The binder covers a surface of strands and loops on bacterial mannose-1-phosphate guanylyltransferase 1, where aliphatic side chains lie among charged ones. It is a 67-residue minibinder with three helices. Nothing described here has been made or assayed: all structures and effects on binding are computed.

Target sequence: MGEREVEIRVEKPWGHERIWANTDRYVGKLLVIETGKRLSLQYHRIKDETILVLRGVLRLELEDDSGALVAHELGPGEHRRIPTGRRHRFSAIERAELVEVSTPELDDVVRIEDDFGREGTSNP

Starting binder: DDEEFRRLVEIVAPEVEEQIENFGKSPKYSDDEKKEFAERLEKEFEEVKNLKSEEALRLFLRLLRSN

Modelled complex:
């Protein structure tokens, strides 16, 4: 029997995710975004998260207080909170590895635009 | 317990298929890239199923739905 938890990894159109902490109060994930790929433009209904870039260069589009989507470039060591309800999108300028810490709502995603045909997947 | 695991598999399997189908509709990616995505995701699903753990399978499902 191994001493470490089994790693759960999920392939994504843009790269992959691995989860390393999952409790009733918080989640910790690693996201690897391949060069030139991006996630959907999305927001969360409840989930509140902060990302920290470990490697590469991330372009973060994030809705500001006025409702405008503003782009930020984040390199290693840089971090940004993504409050609940704010539209955001991650794009890898250079293959990006980032840690996400968040509240426990893993599947709390509303997709607005998606390169991979996933927008509108939760249609009534 | 064994019944709950099987029920979870029946919930997760069509969602894996849906992810593959959705990526397959993208005009931005080659047939090879779509095939590679499907193969990797299916392999990950098989590996999670082989753990025989309801917790692992629930977590896989939640990550599948994430980002």
């Amino acid at each position: 029997m191994g001493e470490r938890e089994v790693e759960i990894r999920v392939e994504k159109p843009w790269g992959h995710e691995r989860i390393w902490a999952n409790t009733d109060r918080y989640v910790g994930k690693l996201l690897v975004i391949e060069t030139g790929k991006r996630l959907s433009l999305q927001y969360h209904r409840i989930k509140d998260e902060t990302i920290l870039v470990l490697r590469g260069v991330l372009r973060l589009e994030l809705e500001d207080d006025s409702g405008a989507l503003v782009a930020h470039e984040l390199g290693p060591g840089e971090h940004r909170r993504i409050p609940t309800g704010r539209r955001h999108r991650f794009s890898a300028i250079e293959r990006a590895e980032l840690v996400e810490v968040s509240t426990p709502e893993l599947d709390d995603v509303v997709r607005i635009e998606d390169d991979f045909g996933r927008e509108g997947t939760s249609n009534p | 317990d064994d019944e709950e695991f099987r029920r979870l598999v029946e919930i997760v399997a069509p969602e894996v298929e849906e992810q593959i189908e959705n990526f397959g509709k993208s005009p931005k990616y080659s047939d090879d890239e779509k095939k590679e995505f499907a193969e990797r995701l299916e392999k990950e699903f098989e590996e999670v199923k082989n753990l025989k753990s309801e917790e692992a399978l629930r977590l896989f499902l939640r990550l599948l739905r994430s980002n």

Each variant carries binder mutations made on the incumbent, the best design so far, and is compared with it.

## Variant 1: helix 3 leucines

L59→F with L64→F gives a large predicted loss. In the incumbent, L59 rests on target I8, I19 and N22, and the L64 backbone hydrogen-bonds to target K12. The rings may be too bulky, but the variant has no reliable pose to confirm this.

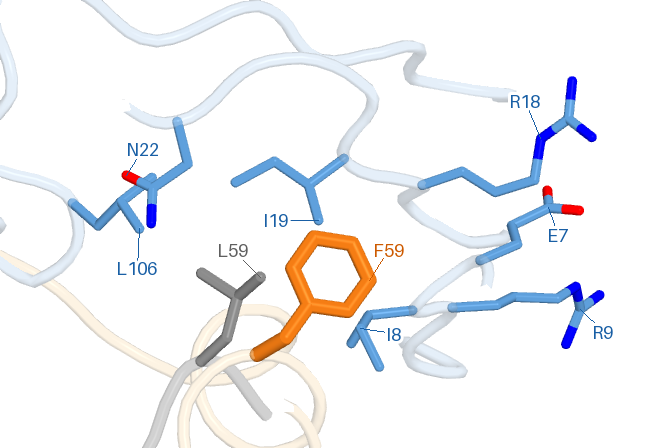
L59→F, overlaid on the incumbent's pose near target I8, I19 and N22, with the old side chain gray, the new orange and target residues blue. In every panel, a dashed line is a polar contact in that particular model; some don't hold up in repeat predictions, and the text doesn't count them.

## Variant 2: helices and tail

F37→L, L59→T and S66→W are strongly disfavored by the calculation. The original F37 covers target E11, K12 and P13, while S66 hydrogen-bonds to target K29 and the L106 backbone. Tryptophan lacks serine's small hydroxyl, a possible cause, although the variant's placement is uncertain.

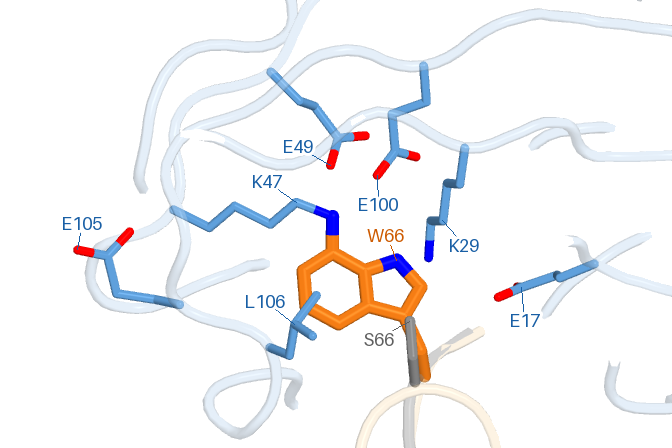
S66→W near target E17, K29 and L106.

## Variant 3: two acids and an isoleucine

With F23→E, L59→I and N67→D, predicted binding is much weaker. The incumbent's F23 touches target P13 and F116, and its N67 hydrogen-bonds to target E17 and Q42. No dependable pose emerges, but acids plausibly suit neither the nonpolar patch nor the neighborhood of E17.

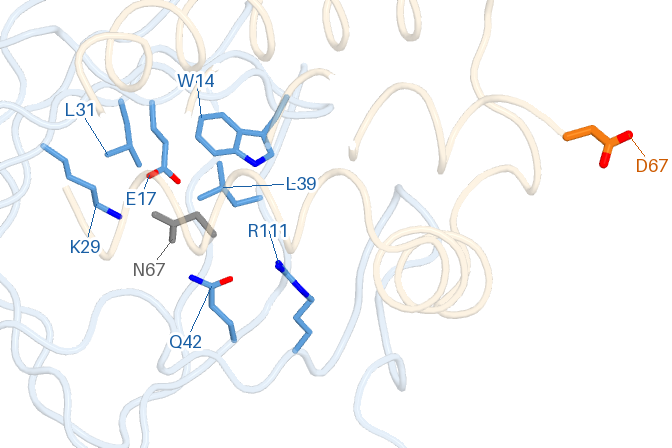
N67→D, overlaid on the incumbent's pose near target E17 and Q42.

## Variant 4: two rings and a lysine

E18→Y, L51→W and S66→K are expected to reduce affinity sharply. Beforehand, E18 only grazes target T121 and L51 meets target V6. Lysine might be repelled by target K29, serine's partner, though the complex is too uncertain to tell.

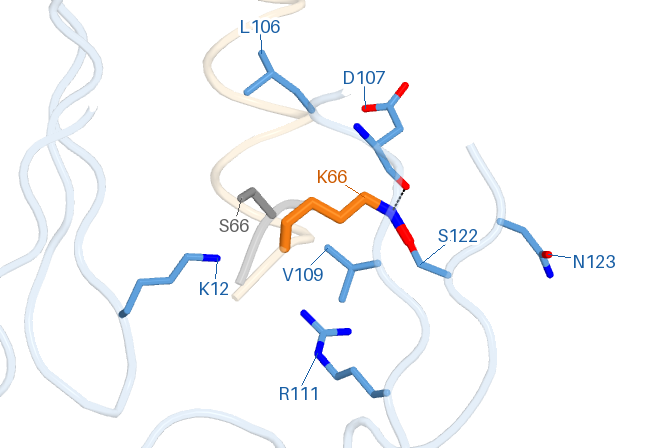
S66→K near target K12, L106 and R111.

## Variant 5: loop and helix 2

Y29→D and R40→K bring a large predicted loss. Binder Y29 originally lies against target K37 and F116, and R40 forms a salt bridge with target E11. The variant cannot be placed reliably; since lysine keeps the charge, losing tyrosine's nonpolar surface seems the likelier cause.

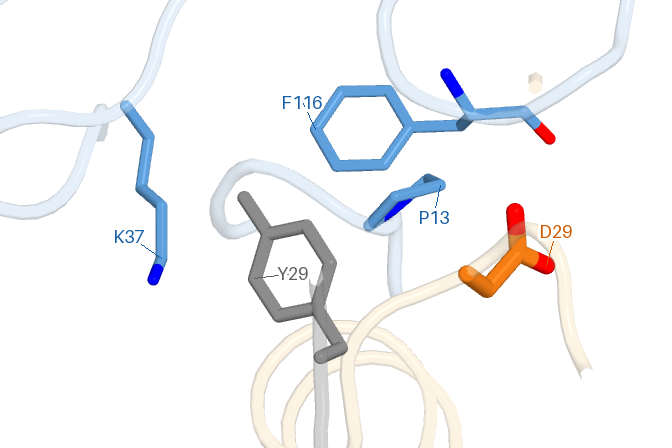
Y29→D, overlaid on the incumbent's pose near target P13, K37 and F116.

## Variant 6: hydrophobic shapes

The F37→I, L59→F variant is predicted to bind far more weakly. It reshapes side chains facing target P13 and I19, respectively, and yields no trustworthy pose. Phenylalanine at binder position 59 again accompanies a loss, suggesting crowding without proving it.

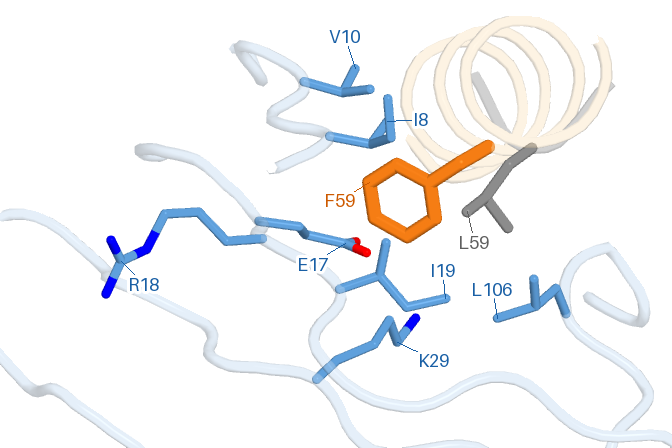
L59→F, overlaid on the incumbent's pose near target I8, V10 and I19.

## Variant 7: helix 1

F23→V and S26→N give a predicted gain and are carried forward. Valine keeps the contact with target P13 but gives up F116; asparagine, like serine, hydrogen-bonds to the target D115 backbone. Binder Y29 gains a bond to the target P13 backbone, yet the contacts do not clearly explain the improvement.

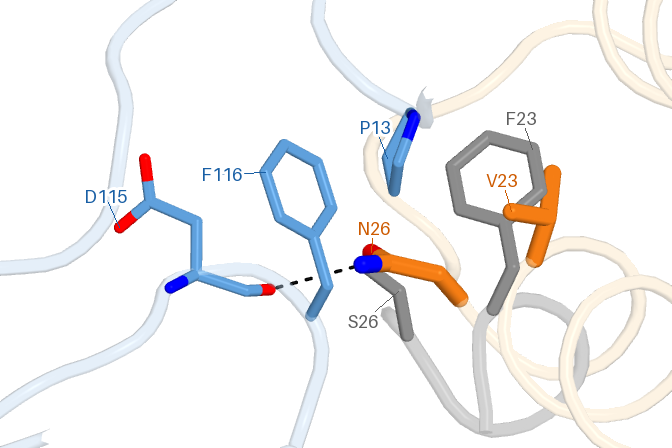
F23→V and S26→N beside target P13, D115 and F116.

## Variant 8: redistributed charge

Predicted binding is much weaker with R40→N, L63→E and S66→K. N40 loses the salt bridge to target E11. E63 gives up leucine's contact with target I8 and, although it pairs with target K29, approaches the acidic E17. K66 sits near target K29 and K47. Repulsion between like charges probably contributes.

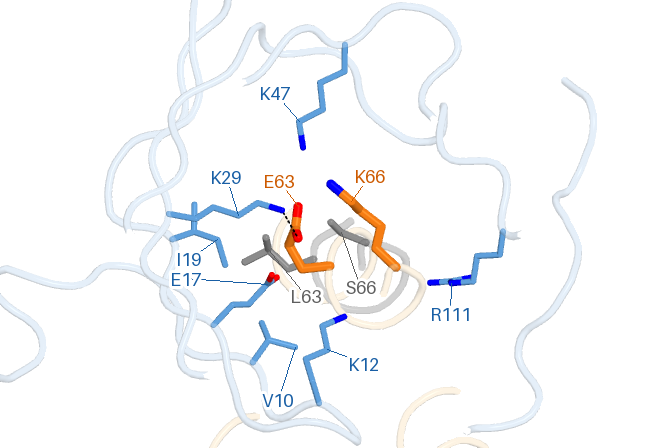
L63→E and S66→K among target E17, I19, K29 and K47.

## Variant 9: one mutation per helix

The calculation strongly disfavors N26→R, L41→V and E55→G. Arginine trades the bond to the target D115 backbone for one to D114 and pairs with target E119. Valine nearly loses leucine's contact with target E11. Binder position 55 has no steady partner before or after, but glycine may destabilize helix 3.

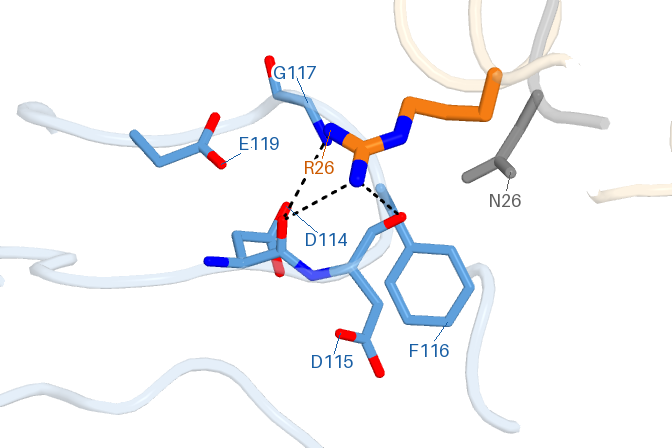
N26→R beside target D114, D115 and E119.

## Variant 10: side-chain sizes

V48→I, F60→V and N67→Y produce a large predicted loss. Binder positions 48 and 60 now only brush target I8, and 60 also withdraws from target V10. Tyrosine reaches target E49, F90 and E100 but loses the hydrogen bond to Q42. Its added contacts apparently cannot offset the thinner packing.

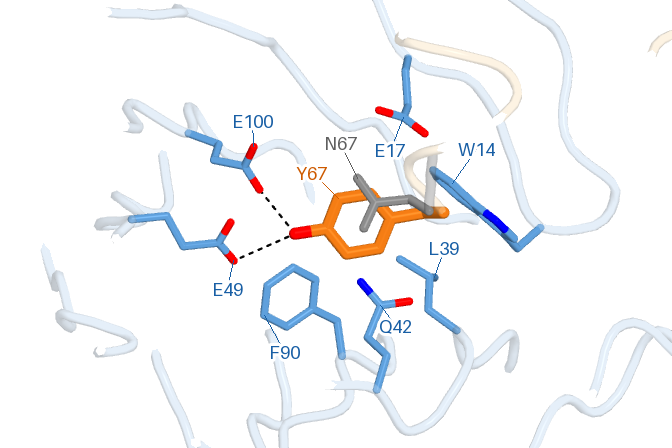
N67→Y among target Q42, E49, F90 and E100.

## Variant 11: polar residues of helix 2

R40→K with E44→N is expected to enhance affinity, and both join the incumbent. The old salt bridges to target E11 and R9 disappear, but so do the like-charge approaches of binder R40 to target R9 and binder E44 to target E11. K40 still touches target E11, while N44 hydrogen-bonds to the target backbone at both R9 and E11. A neutral amide may better suit a strand bearing both charges.

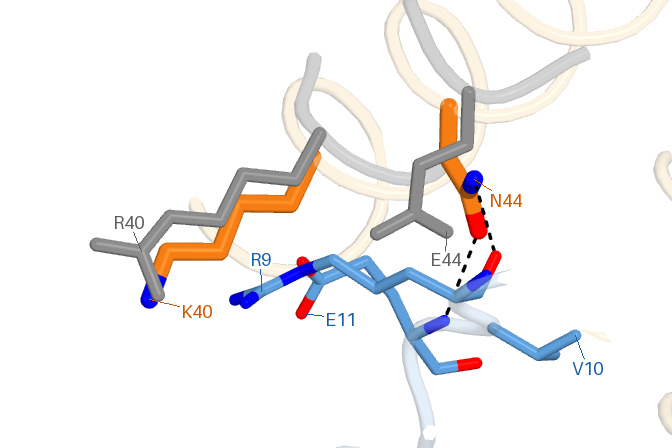
E44→N and R40→K along target R9, V10 and E11.

## Variant 12: two aromatics

With L41→F and S66→W, the design is predicted to bind far more weakly. F41 touches target E11 much as leucine does. W66 gains contact with target V109 but forfeits hydrogen bonds to target K29, L106 and R111, which may account for the decline.

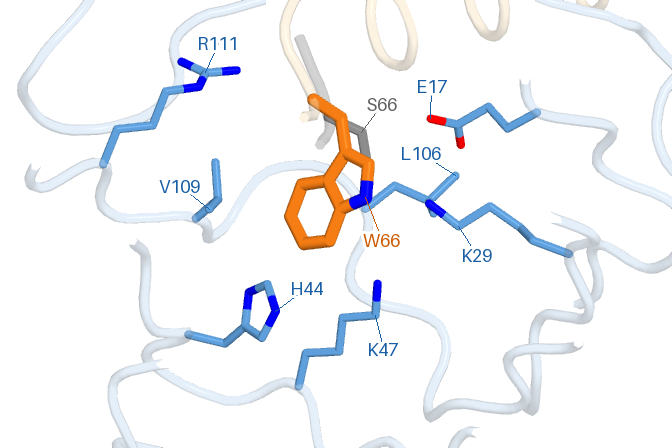
S66→W near target K29, L106, V109 and R111.

## Variant 13: aspartates and methionine

A large predicted loss follows E15→D, F60→M and S66→D. In the incumbent, E15 hardly reaches target N123, whereas F60 covers target I8 and V10 and S66 makes the tail's bonds to target K29 and L106. Disturbing those two binder residues seems more consequential, but the variant's pose is unresolved.

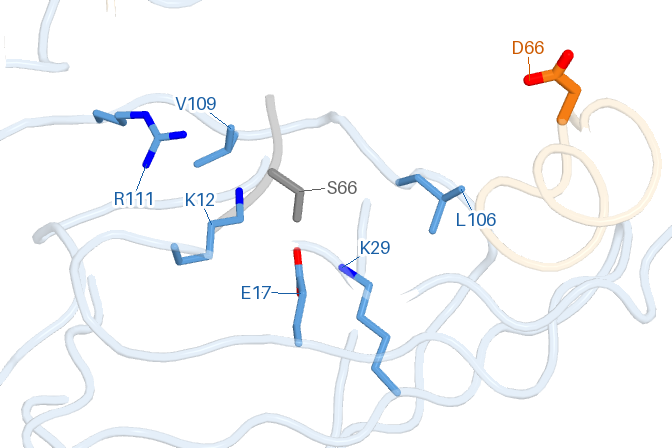
S66→D, overlaid on the incumbent's pose near target E17, K29 and L106.

## Variant 14: loop and helix 3

P27→S, Y29→L and L59→T are favored by the calculation and retained. Unlike proline, S27 settles against target F116. L29 still meets target K37 and F116, and T59 still meets target I8 and I19. Binder K28 gains a backbone-to-backbone hydrogen bond with target D115 as N26 loses its own bond there. Removing proline may let the loop adjust, though no mutation is isolated.

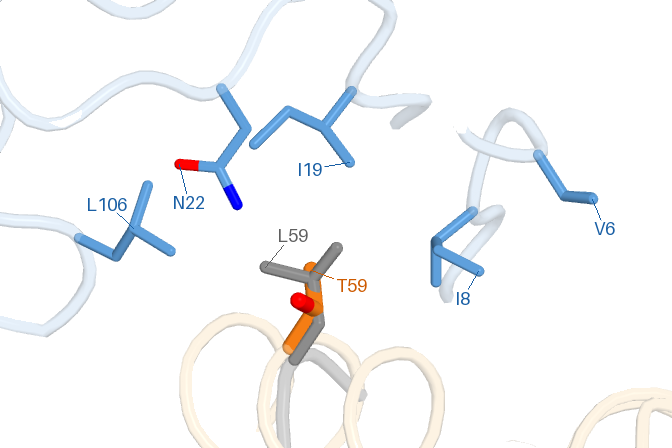
L59→T beside target I8 and I19.

## Variant 15: helix 3 and terminus

Predicted binding is weaker with L63→M and N67→Y. Methionine keeps target I8, V10 and I19 but exchanges K29 for E17 and R18. Tyrosine hydrogen-bonds to target E49 and E100 instead of E17 and Q42, suggesting that asparagine's particular partners matter more than added bulk.

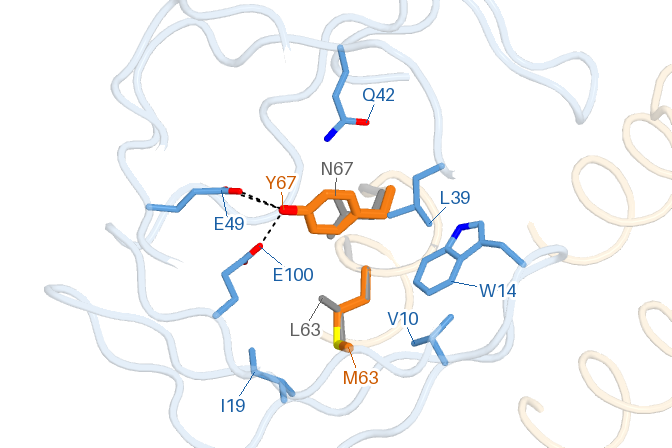
N67→Y and L63→M among target V10, I19, Q42 and E100.

## Variant 16: the ends of helix 2

E33→Y and L51→A are expected to reduce affinity. Tyrosine replaces a salt bridge to target K37 with packing and a bond to the target P13 backbone, while alanine loses target V6. The binder loop also sheds the S27 contact with target F116 and the K28 backbone bond to target D115. Any of these losses could contribute.

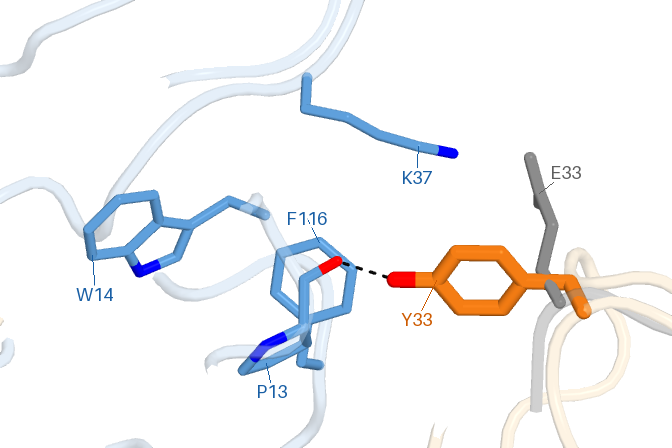
E33→Y near target P13, K37 and F116.

## The resulting design

Variant 14 is the best overall, with a large predicted gain over the start. It carries F23→V, S26→N, P27→S, Y29→L, R40→K, E44→N and L59→T.

Final binder: DDEEFRRLVEIVAPEVEEQIENVGKNSKLSDDEKKEFAEKLEKNFEEVKNLKSEEALRTFLRLLRSN

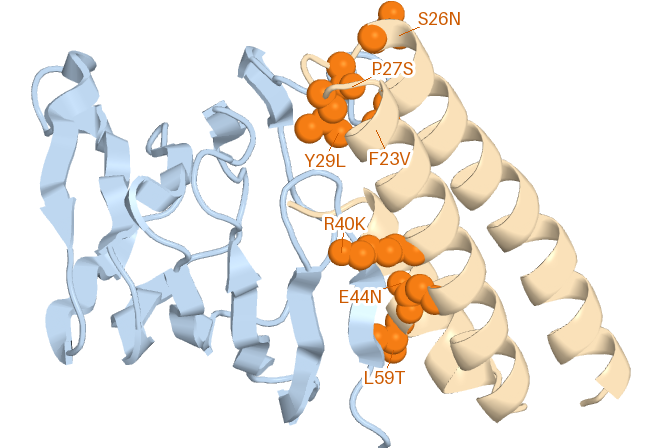
The final complex, with the target pale blue, the binder pale orange and side chains that differ from the start as orange spheres.

Because the mutations come in groups, preferences at single positions are inferences. The predictions favor hydrophobic F60 and L63 over target I8 and V10, with a modestly sized residue at binder position 59. Along target R9 to E11, they favor a neutral backbone partner, N44, accompanied by K40. Against target P13 and F116, aliphatic V23 and L29 suffice, alongside F37 and a loop containing S27.

At the binder's tail, the predictions favor small, polar S66 and N67, hydrogen-bonded to target K29, E17 and Q42; every variant replacing either is disfavored. They argue against bulk or charge at these two positions, acids at binder positions 23, 29 and 63, phenylalanine at 59, and trimming L51 or F60.